# Designing a minibinder against a PepSY-like protein

The target is a putative beta-lactamase-inhibitor-like, PepSY-like domain-containing protein from Cytophagales.

Target sequence: MKTVRFVLSGLLIWGLTACDQEKNVTPEALPQNAQNFIRTHFPQETILQVVKERDGLTTGFDVILSNGFDLDFTKSGECTQVDGKDQAIPDAVINPEKIRTYVQTNFSQQTIVSWEKNENDRDRYSIELSNGLDLNFDKNGDFLRVDD

Starting binder: DPPDEDDEDEFLIFILETLIAQVKFQLEILERMYKIVKKAGSSPRVRIIRKKLRRMIQFLYRILRILRRMLRIVRRRQ

In silico complex, binder last:
């Protein structure tokens, strides 16, 4: 028991140092569906930077747009984060639709400034509102709780 | 006593369950750190740390899925 925990803790530390490789790439390195996503939802923005993230078994892309928005994509081109900082993000990037409906009903004076899809099955989606509240939703888009 | 393969499977199940528990424990820690770092601001250094934590969480979830698949395979041989 203790030996296995020590080995896994050592693996985490080595994972932080050994798998940390990033490189700037051109926008053409993005999967076509990620390029289409940006063109569809951010037609007035240009891509300032694309960073390809490598972590051994997982590859992804970080994108910075001309308006300062920060986007994450998987290696297959699925968008998993839209961070507008303190600015509202487009409604169409916020999925599932039930999340938007919940905010419109229960937080009608707020805008959504960040959305992400998590690997955690319990808290599959997280958003941040313009007032700084973080809301968590399950895989079906049903509301779970507000984080403090 | 000839059933050494059953003993190997029971030991393998124990190892896999232990590894799964440890990976889940590390994920809890990393997800808590990620929440903290998300609220720490938008400086270039904070962004780098946030992205690295997010990638590490993604990596560990892939490991967890592999371990769970291996466990299902061994259990089906029972």
């Amino acid at each position: 028991m203790k030996t296995v925990r020590f080995v896994l803790s050592g693996l985490l530390i080595w994972g932080l140092t050994a798998c940390d490789q990033e490189k700037n790439v051109t926008p053409e390195a993005l999967p076509q569906n990620a390029q289409n996503f940006i063109r569809t939802h951010f037609p007035q923005e240009t891509i300032l930077q694309v960073v390809k993230e490598r972590d051994g078994l997982t590859t992804g892309f970080d994108v910075i747009l001309s308006n300062g928005f920060d986007l994450d994509f998987t290696k297959s081109g699925e968008c998993t984060q839209v961070d507008g900082k303190d600015q509202a993000i487009p409604d169409a990037v916020i999925n599932p639709e039930k999340i938007r409906t919940y905010v419109q009903t229960n937080f009608s004076q707020q805008t959504i400034v960040s959305w992400e899809k998590n690997e955690n099955d319990r808290d599959r989606y997280s958003i941040e509102l313009s007032n700084g509240l973080d809301l968590n939703f399950d895989k079906n888009g049903d509301f779970l709780r507000v984080d403090d | 006593d000839p059933p050494d393969e059953d003993d190997e499977d029971e030991f393998l199940i124990f190892i896999l369950e232990t590894l799964i528990a440890q990976v889940k424990f590390q994920l809890e820690i990393l997800e808590r750190m990620y929440k903290i770092v998300k609220k720490a601001g938008s400086s270039p250094r904070v962004r780098i740390i946030r992205k690295k934590l997010r990638r590490m969480i993604q990596f560990l979830y892939r490991i967890l899925r592999i371990l769970r698949r291996m466990l299902r395979i061994v259990r089906r041989r029972q």

All structures and binding outcomes here come from computational prediction, not measurement.

## 1. E31D/K38E/I63A

Problem: How does the binder fare with E31D/K38E/I63A, spread over both helices?

Solution: It ranks far lower, with no reliable complex predicted. Originally, E31 hydrogen-bonds to target N120, K38 pairs with target E116, and I63 grazes target L57. Reversing the charge beside E116 plausibly causes repulsion, though the mutations are not tested separately.

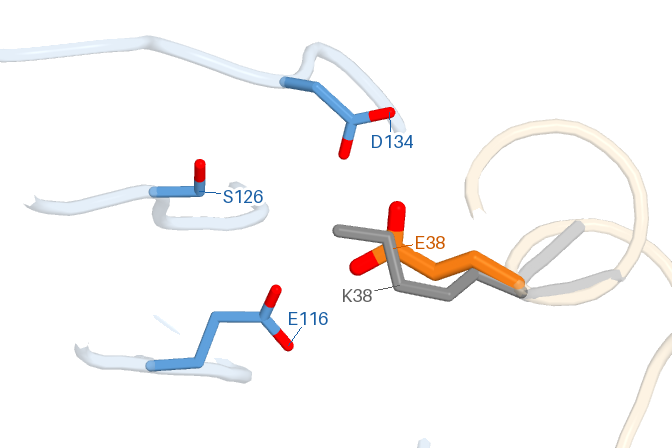
K38E overlaid on the earlier pose near target E116, S126 and D134, with the old side chain gray, the new one orange and target residues blue. Each close-up shows one of several predicted models, with close polar atoms joined by dashes; the text counts only contacts that most of the models share.

## 2. K35Y/R55K

Problem: What does K35Y/R55K do to the starting binder?

Solution: The calculation disfavors it. In helix 1, Y35 trades a salt bridge to target D147 for packing and a hydrogen bond to target D148's backbone. In helix 2, K55 gains salt bridges to target D62 and D72, but these apparently cannot offset the losses, which include binder K38's bridge to target E116.

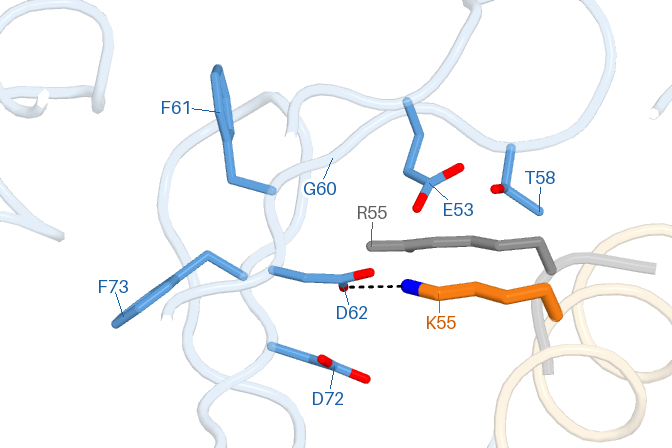
R55K among target E53, D62 and D72.

## 3. K35H/K38Y

Problem: Can K35H/K38Y stand in for the binder's helix 1 lysines?

Solution: The mutant ranks far worse and has no dependable placement. The lysines pair with target D147 and E116. Tyrosine is neutral and histidine mostly so, suggesting that this acidic patch needs positive charge.

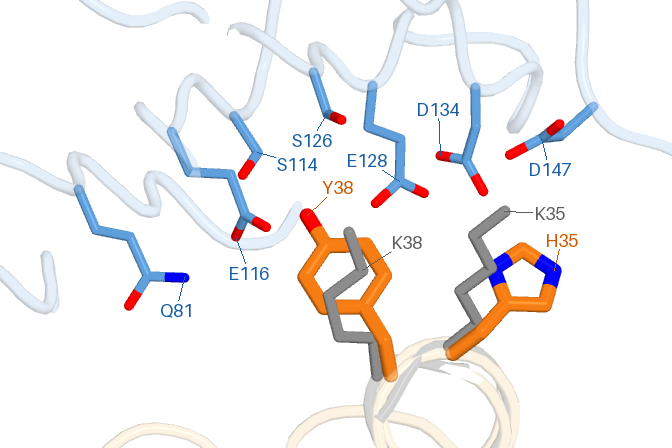
K35H/K38Y overlaid on the earlier pose near target E116, D134 and D147.

## 4. L19D/L30K

Problem: What if L19D/L30K puts charges into binder helix 1?

Solution: The ranking hardly moves. D19 gives up leucine's packing against target L8, and position 30 makes no lasting contact either way. The L8 contact seems dispensable.

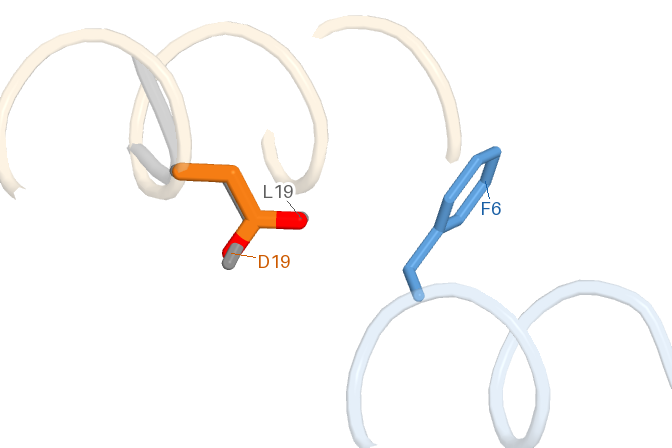
L19D near target F6, with the old binder overlaid on the new pose.

## 5. Y34K/K39T/K51Y

Problem: How does the binder respond to Y34K/K39T/K51Y?

Solution: It badly underperforms in silico, yielding no trustworthy complex. Originally, Y34 hydrogen-bonds to target E116, K39 pairs with target D134, and K51 bridges target D62, D70 and D72. Tyrosine cannot balance that acidic cluster, making K51Y a suspect, but any of the mutations could contribute.

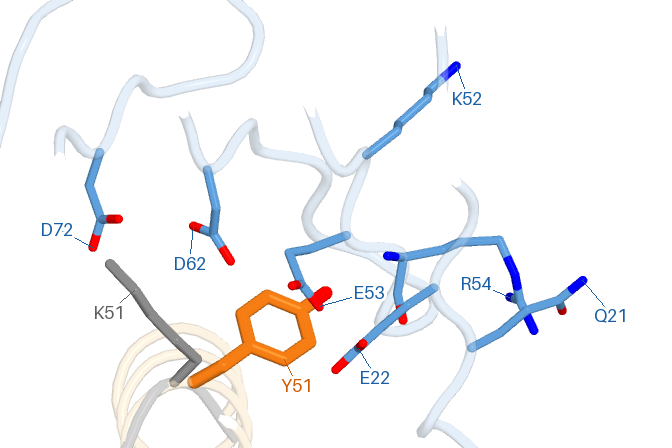
K51Y overlaid on the earlier pose near target E53, D62 and D72.

## 6. T18S

Problem: Does removing a methyl group from binder helix 1 with T18S matter?

Solution: The mutant ranks about level. T18 has no persistent target contact and S18 only brushes target M1, so the position looks peripheral.

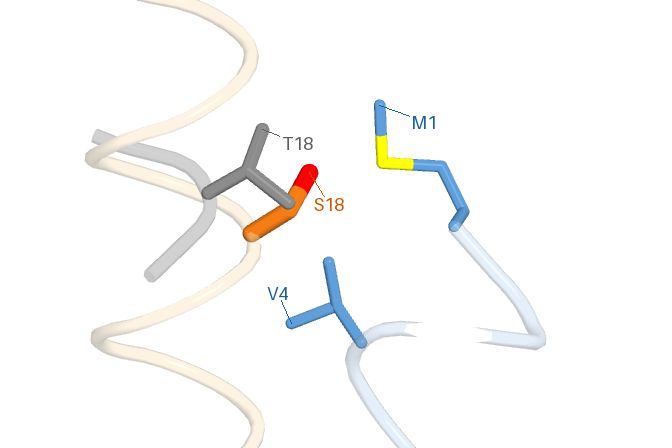
T18S near target M1 and V4.

## 7. Q22N

Problem: What comes of shortening a binder helix 1 amide with Q22N?

Solution: The calculation shows no real preference. A glancing contact with target L8 gives way to equally light ones with target R5 and S9. The starting binder remains the working design.

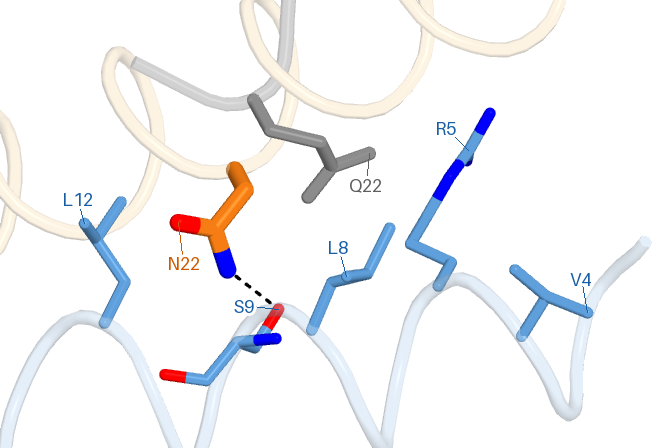
Q22N beside target R5, L8 and S9.

## 8. K51S/K52R

Problem: How does K51S/K52R play out in binder helix 2?

Solution: It ranks lower. S51 hydrogen-bonds to target D62 but loses lysine's salt bridges to the aspartate cluster and its hydrogen bond to target Q81. R52 gains a bridge to target E22, apparently too little compensation. As with K51Y, losing the charge at 51 is a likely cost.

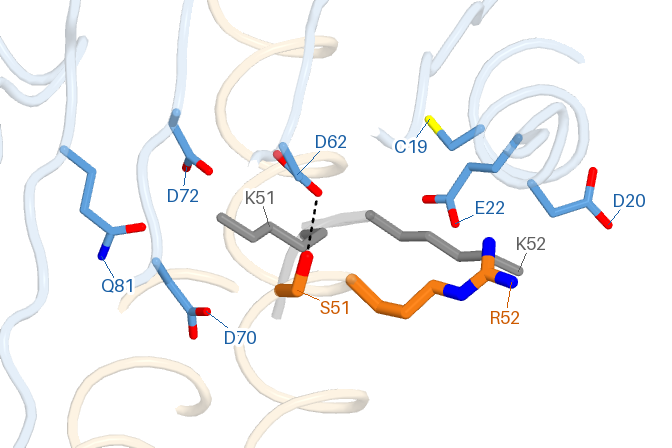
K51S/K52R with target E22, D62, D70, D72 and Q81.

## 9. Q26W/R47Y/R54W

Problem: What happens when Q26W/R47Y/R54W adds aromatic rings to both binder helices?

Solution: The mutant outperforms the start in silico and becomes the working design. Where Q26 only skims the target, W26 packs against target S9, L12 and I13. Y47 exchanges a salt bridge to target D70 for packing on D70, D83 and K85. W54 gives up bridges to target D72 and E116, instead lying across D72, T80, Q81 and E116 and hydrogen-bonding to E116 and N118.

Broad rings may cover these surfaces better than flexible side chains do. The binder also repositions, so no single mutation can take the credit.

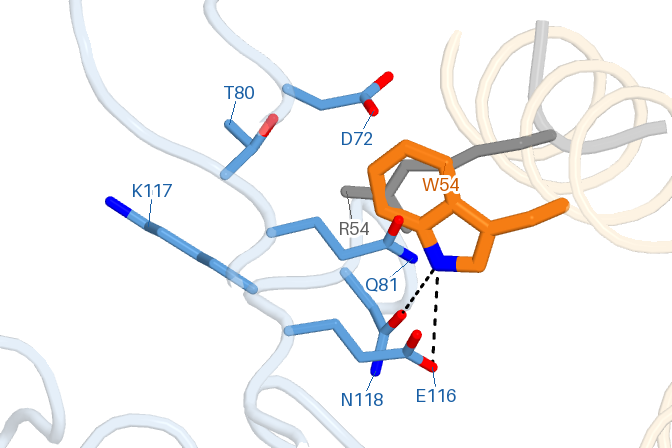
R54W among target D72, T80, Q81, E116 and N118.

## 10. M56R/Q58N

Problem: What does M56R/Q58N do in helix 2 of the new working design?

Solution: The calculation favors it, and both mutations are carried forward. M56 only grazes target L16, whereas R56 rests against target T17. The shorter N58 loses packing on target N118 but keeps the hydrogen bond to target E119's backbone. Binder E31 also regains its hydrogen bond to target N120. A better overall fit is plausible, though the contacts single out no cause.

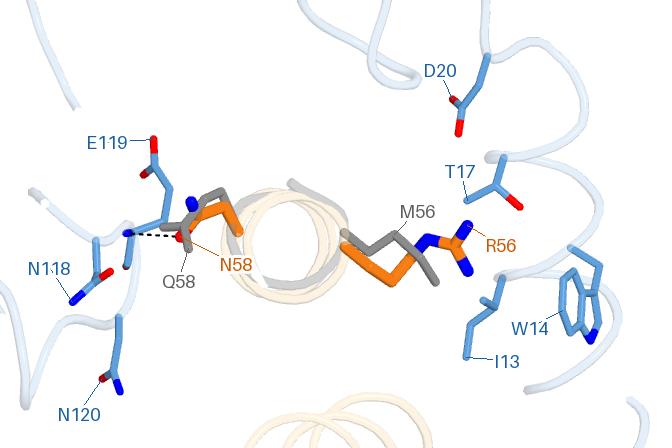
M56R/Q58N near target T17, N118 and E119.

## 11. K52Q

Problem: What is the effect of neutralizing a binder helix 2 lysine with K52Q?

Solution: The mutant ranks much worse. Both side chains only brush target E22, so local contacts explain little. Weaker attraction to the acidic surface may contribute, and binder K35 also loses its bridge to target D147.

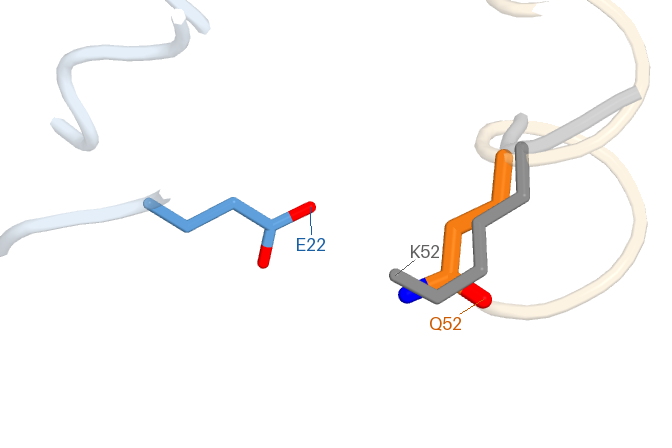
K52Q beside target E22.

## 12. Y61F

Problem: Does the binder notice when Y61F removes a helix 2 hydroxyl?

Solution: The rank is essentially unchanged, and Y61 stays. F61 loses the hydrogen bond to target N120 but still packs on target E119 and N120, suggesting that the hydroxyl is optional.

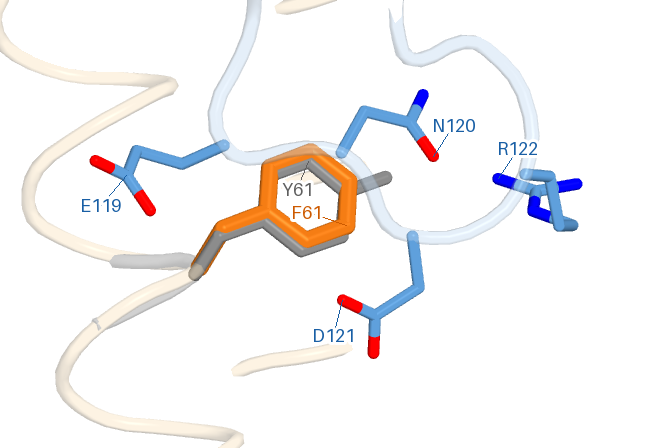
Y61F beside target E119 and N120.

## 13. K35M/Y61N/R62H

Problem: Where does K35M/Y61N/R62H leave the binder?

Solution: It is strongly disfavored by the calculation. M35 loses the salt bridge to target D147, and H62 loses those to target D55 and E119. N61 still packs on the target's E119–N120 loop but lacks the hydrogen bond. Binder R50 and R55 also lose bridges, so weakened charge pairing is a likely explanation.

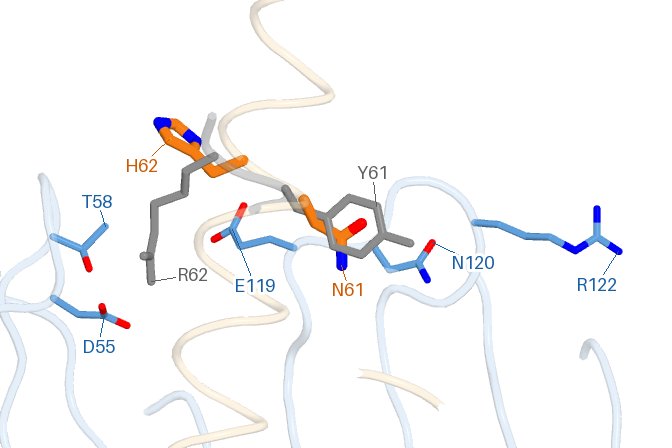
Y61N/R62H near target D55, T58, E119 and N120.

## 14. R55H

Problem: Can histidine replace arginine in binder helix 2, as R55H?

Solution: The two rank about equally, and R55 is retained. Its salt bridges to target E53, D62 and D72 give way to hydrogen bonds with E53 and D72. Polar contacts seem sufficient here without a full charge.

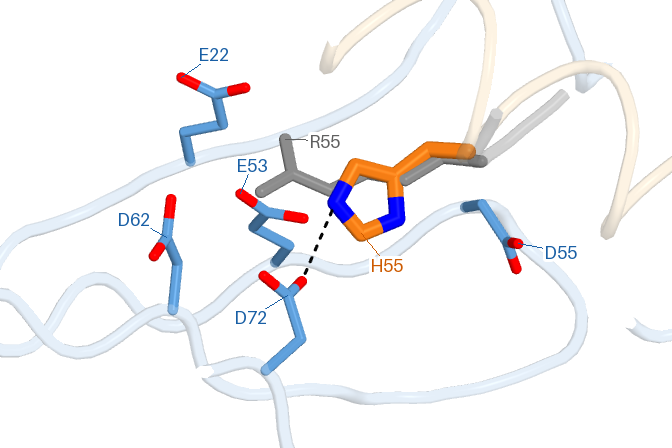
R55H among target E53, D62 and D72.

## 15. L19Y

Problem: What does a larger side chain, L19Y, bring to binder helix 1?

Solution: The ranking holds steady, and the mutation is not kept. Y19 packs against target L8 and L12, where leucine only skims L12. Together with L19D, this suggests that position 19 has little influence.

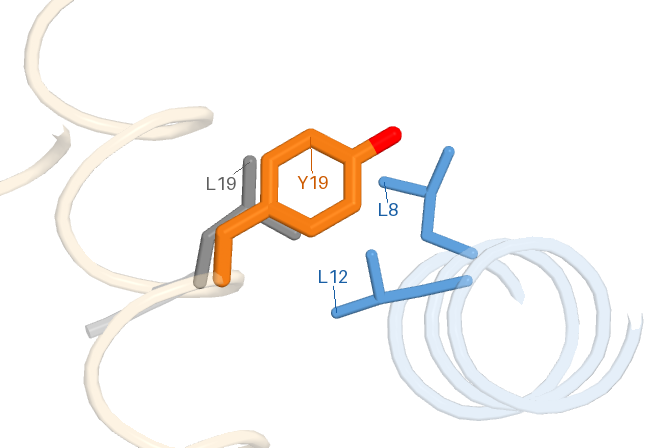
L19Y beside target L8 and L12.

## 16. E31Y/R56H

Problem: How does the binder fare with E31Y/R56H, one mutation per helix?

Solution: It ranks far lower, and no convincing complex emerges. In the working design, E31 hydrogen-bonds to target N120 and pairs with target R122, while R56 packs on target T17. Tyrosine cannot form that salt bridge and histidine has less reach than arginine, so either could be responsible.

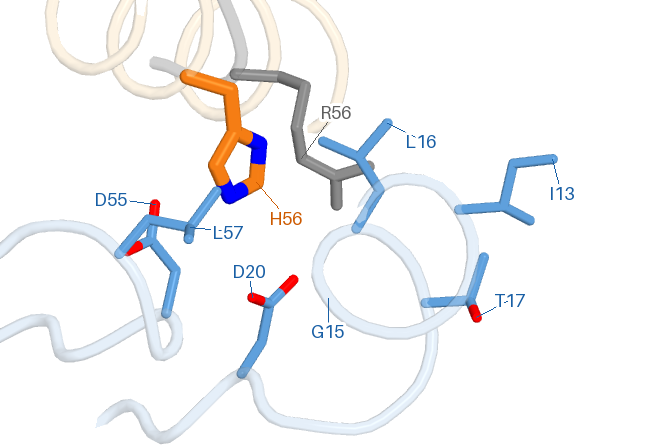
R56H near target L16, T17 and D20.

## 17. S42K

Problem: What does S42K do in the loop between the binder's helices?

Solution: The mutant ranks higher and is adopted. Serine has no lasting target contact, while the longer lysine packs against target D86. Its charge probably suits the acidic surroundings, although no salt bridge appears. Binder Y34 and I66 gain packing on target E116 and L57, respectively, while binder Y47 loses its hydrogen bonds to target D70 and D83.

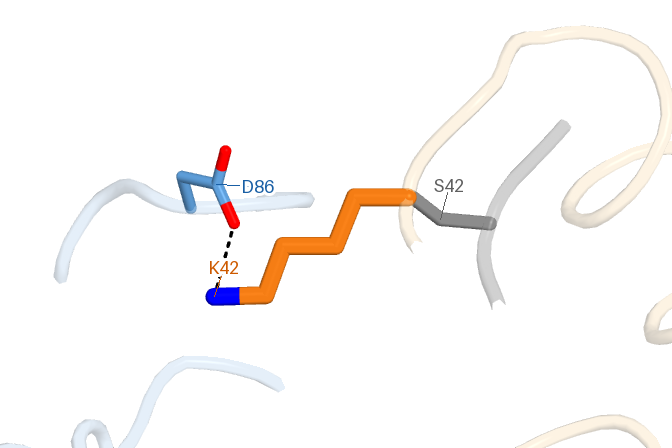
S42K beside target D86.

## What this target wants

The best design carries Q26W/S42K/R47Y/R54W/M56R/Q58N. It ranks far above the start, with a confidently predicted interface.

Final binder: DPPDEDDEDEFLIFILETLIAQVKFWLEILERMYKIVKKAGKSPRVYIIRKKLWRRINFLYRILRILRRMLRIVRRRQ

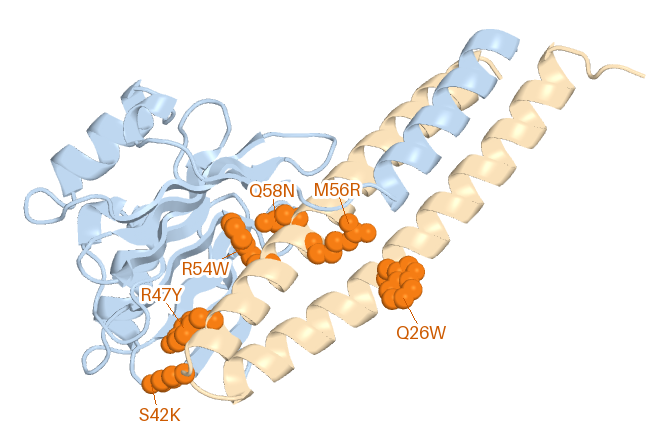
The final complex, with the target pale blue, the binder pale orange and side chains that differ from the start as orange spheres.

The predictions favor positive side chains facing the target's acidic strands and loops. In helix 2, binder K51 meets target D62, D70 and D72, K52 meets E22, and R62 meets D55 and E119, with binder R50 and R65 adding salt bridges. Binder K35 and K38 pair with target D147 and D134, and K42 reaches target D86.

They also favor a combination of aromatic and polar contacts: binder W54 across target D72, T80, Q81 and E116, binder Y47 against target K85, and binder N58 and a ring at 61 against the target's E119 loop. Binder E31 and Y34 hydrogen-bond to target N120 and E116, while binder F59, I63 and I66 surround target L57. W26 and R56 arrive in favored mutants but are not among the final interface's main contacts.

Binder positions 18, 19, 22 and 30 tolerate the changes tried, and 55 accepts histidine. The predictions argue against removing the charge at 52 and, on evidence from combined mutations, against replacing E31, K35, K38, K51 or R62.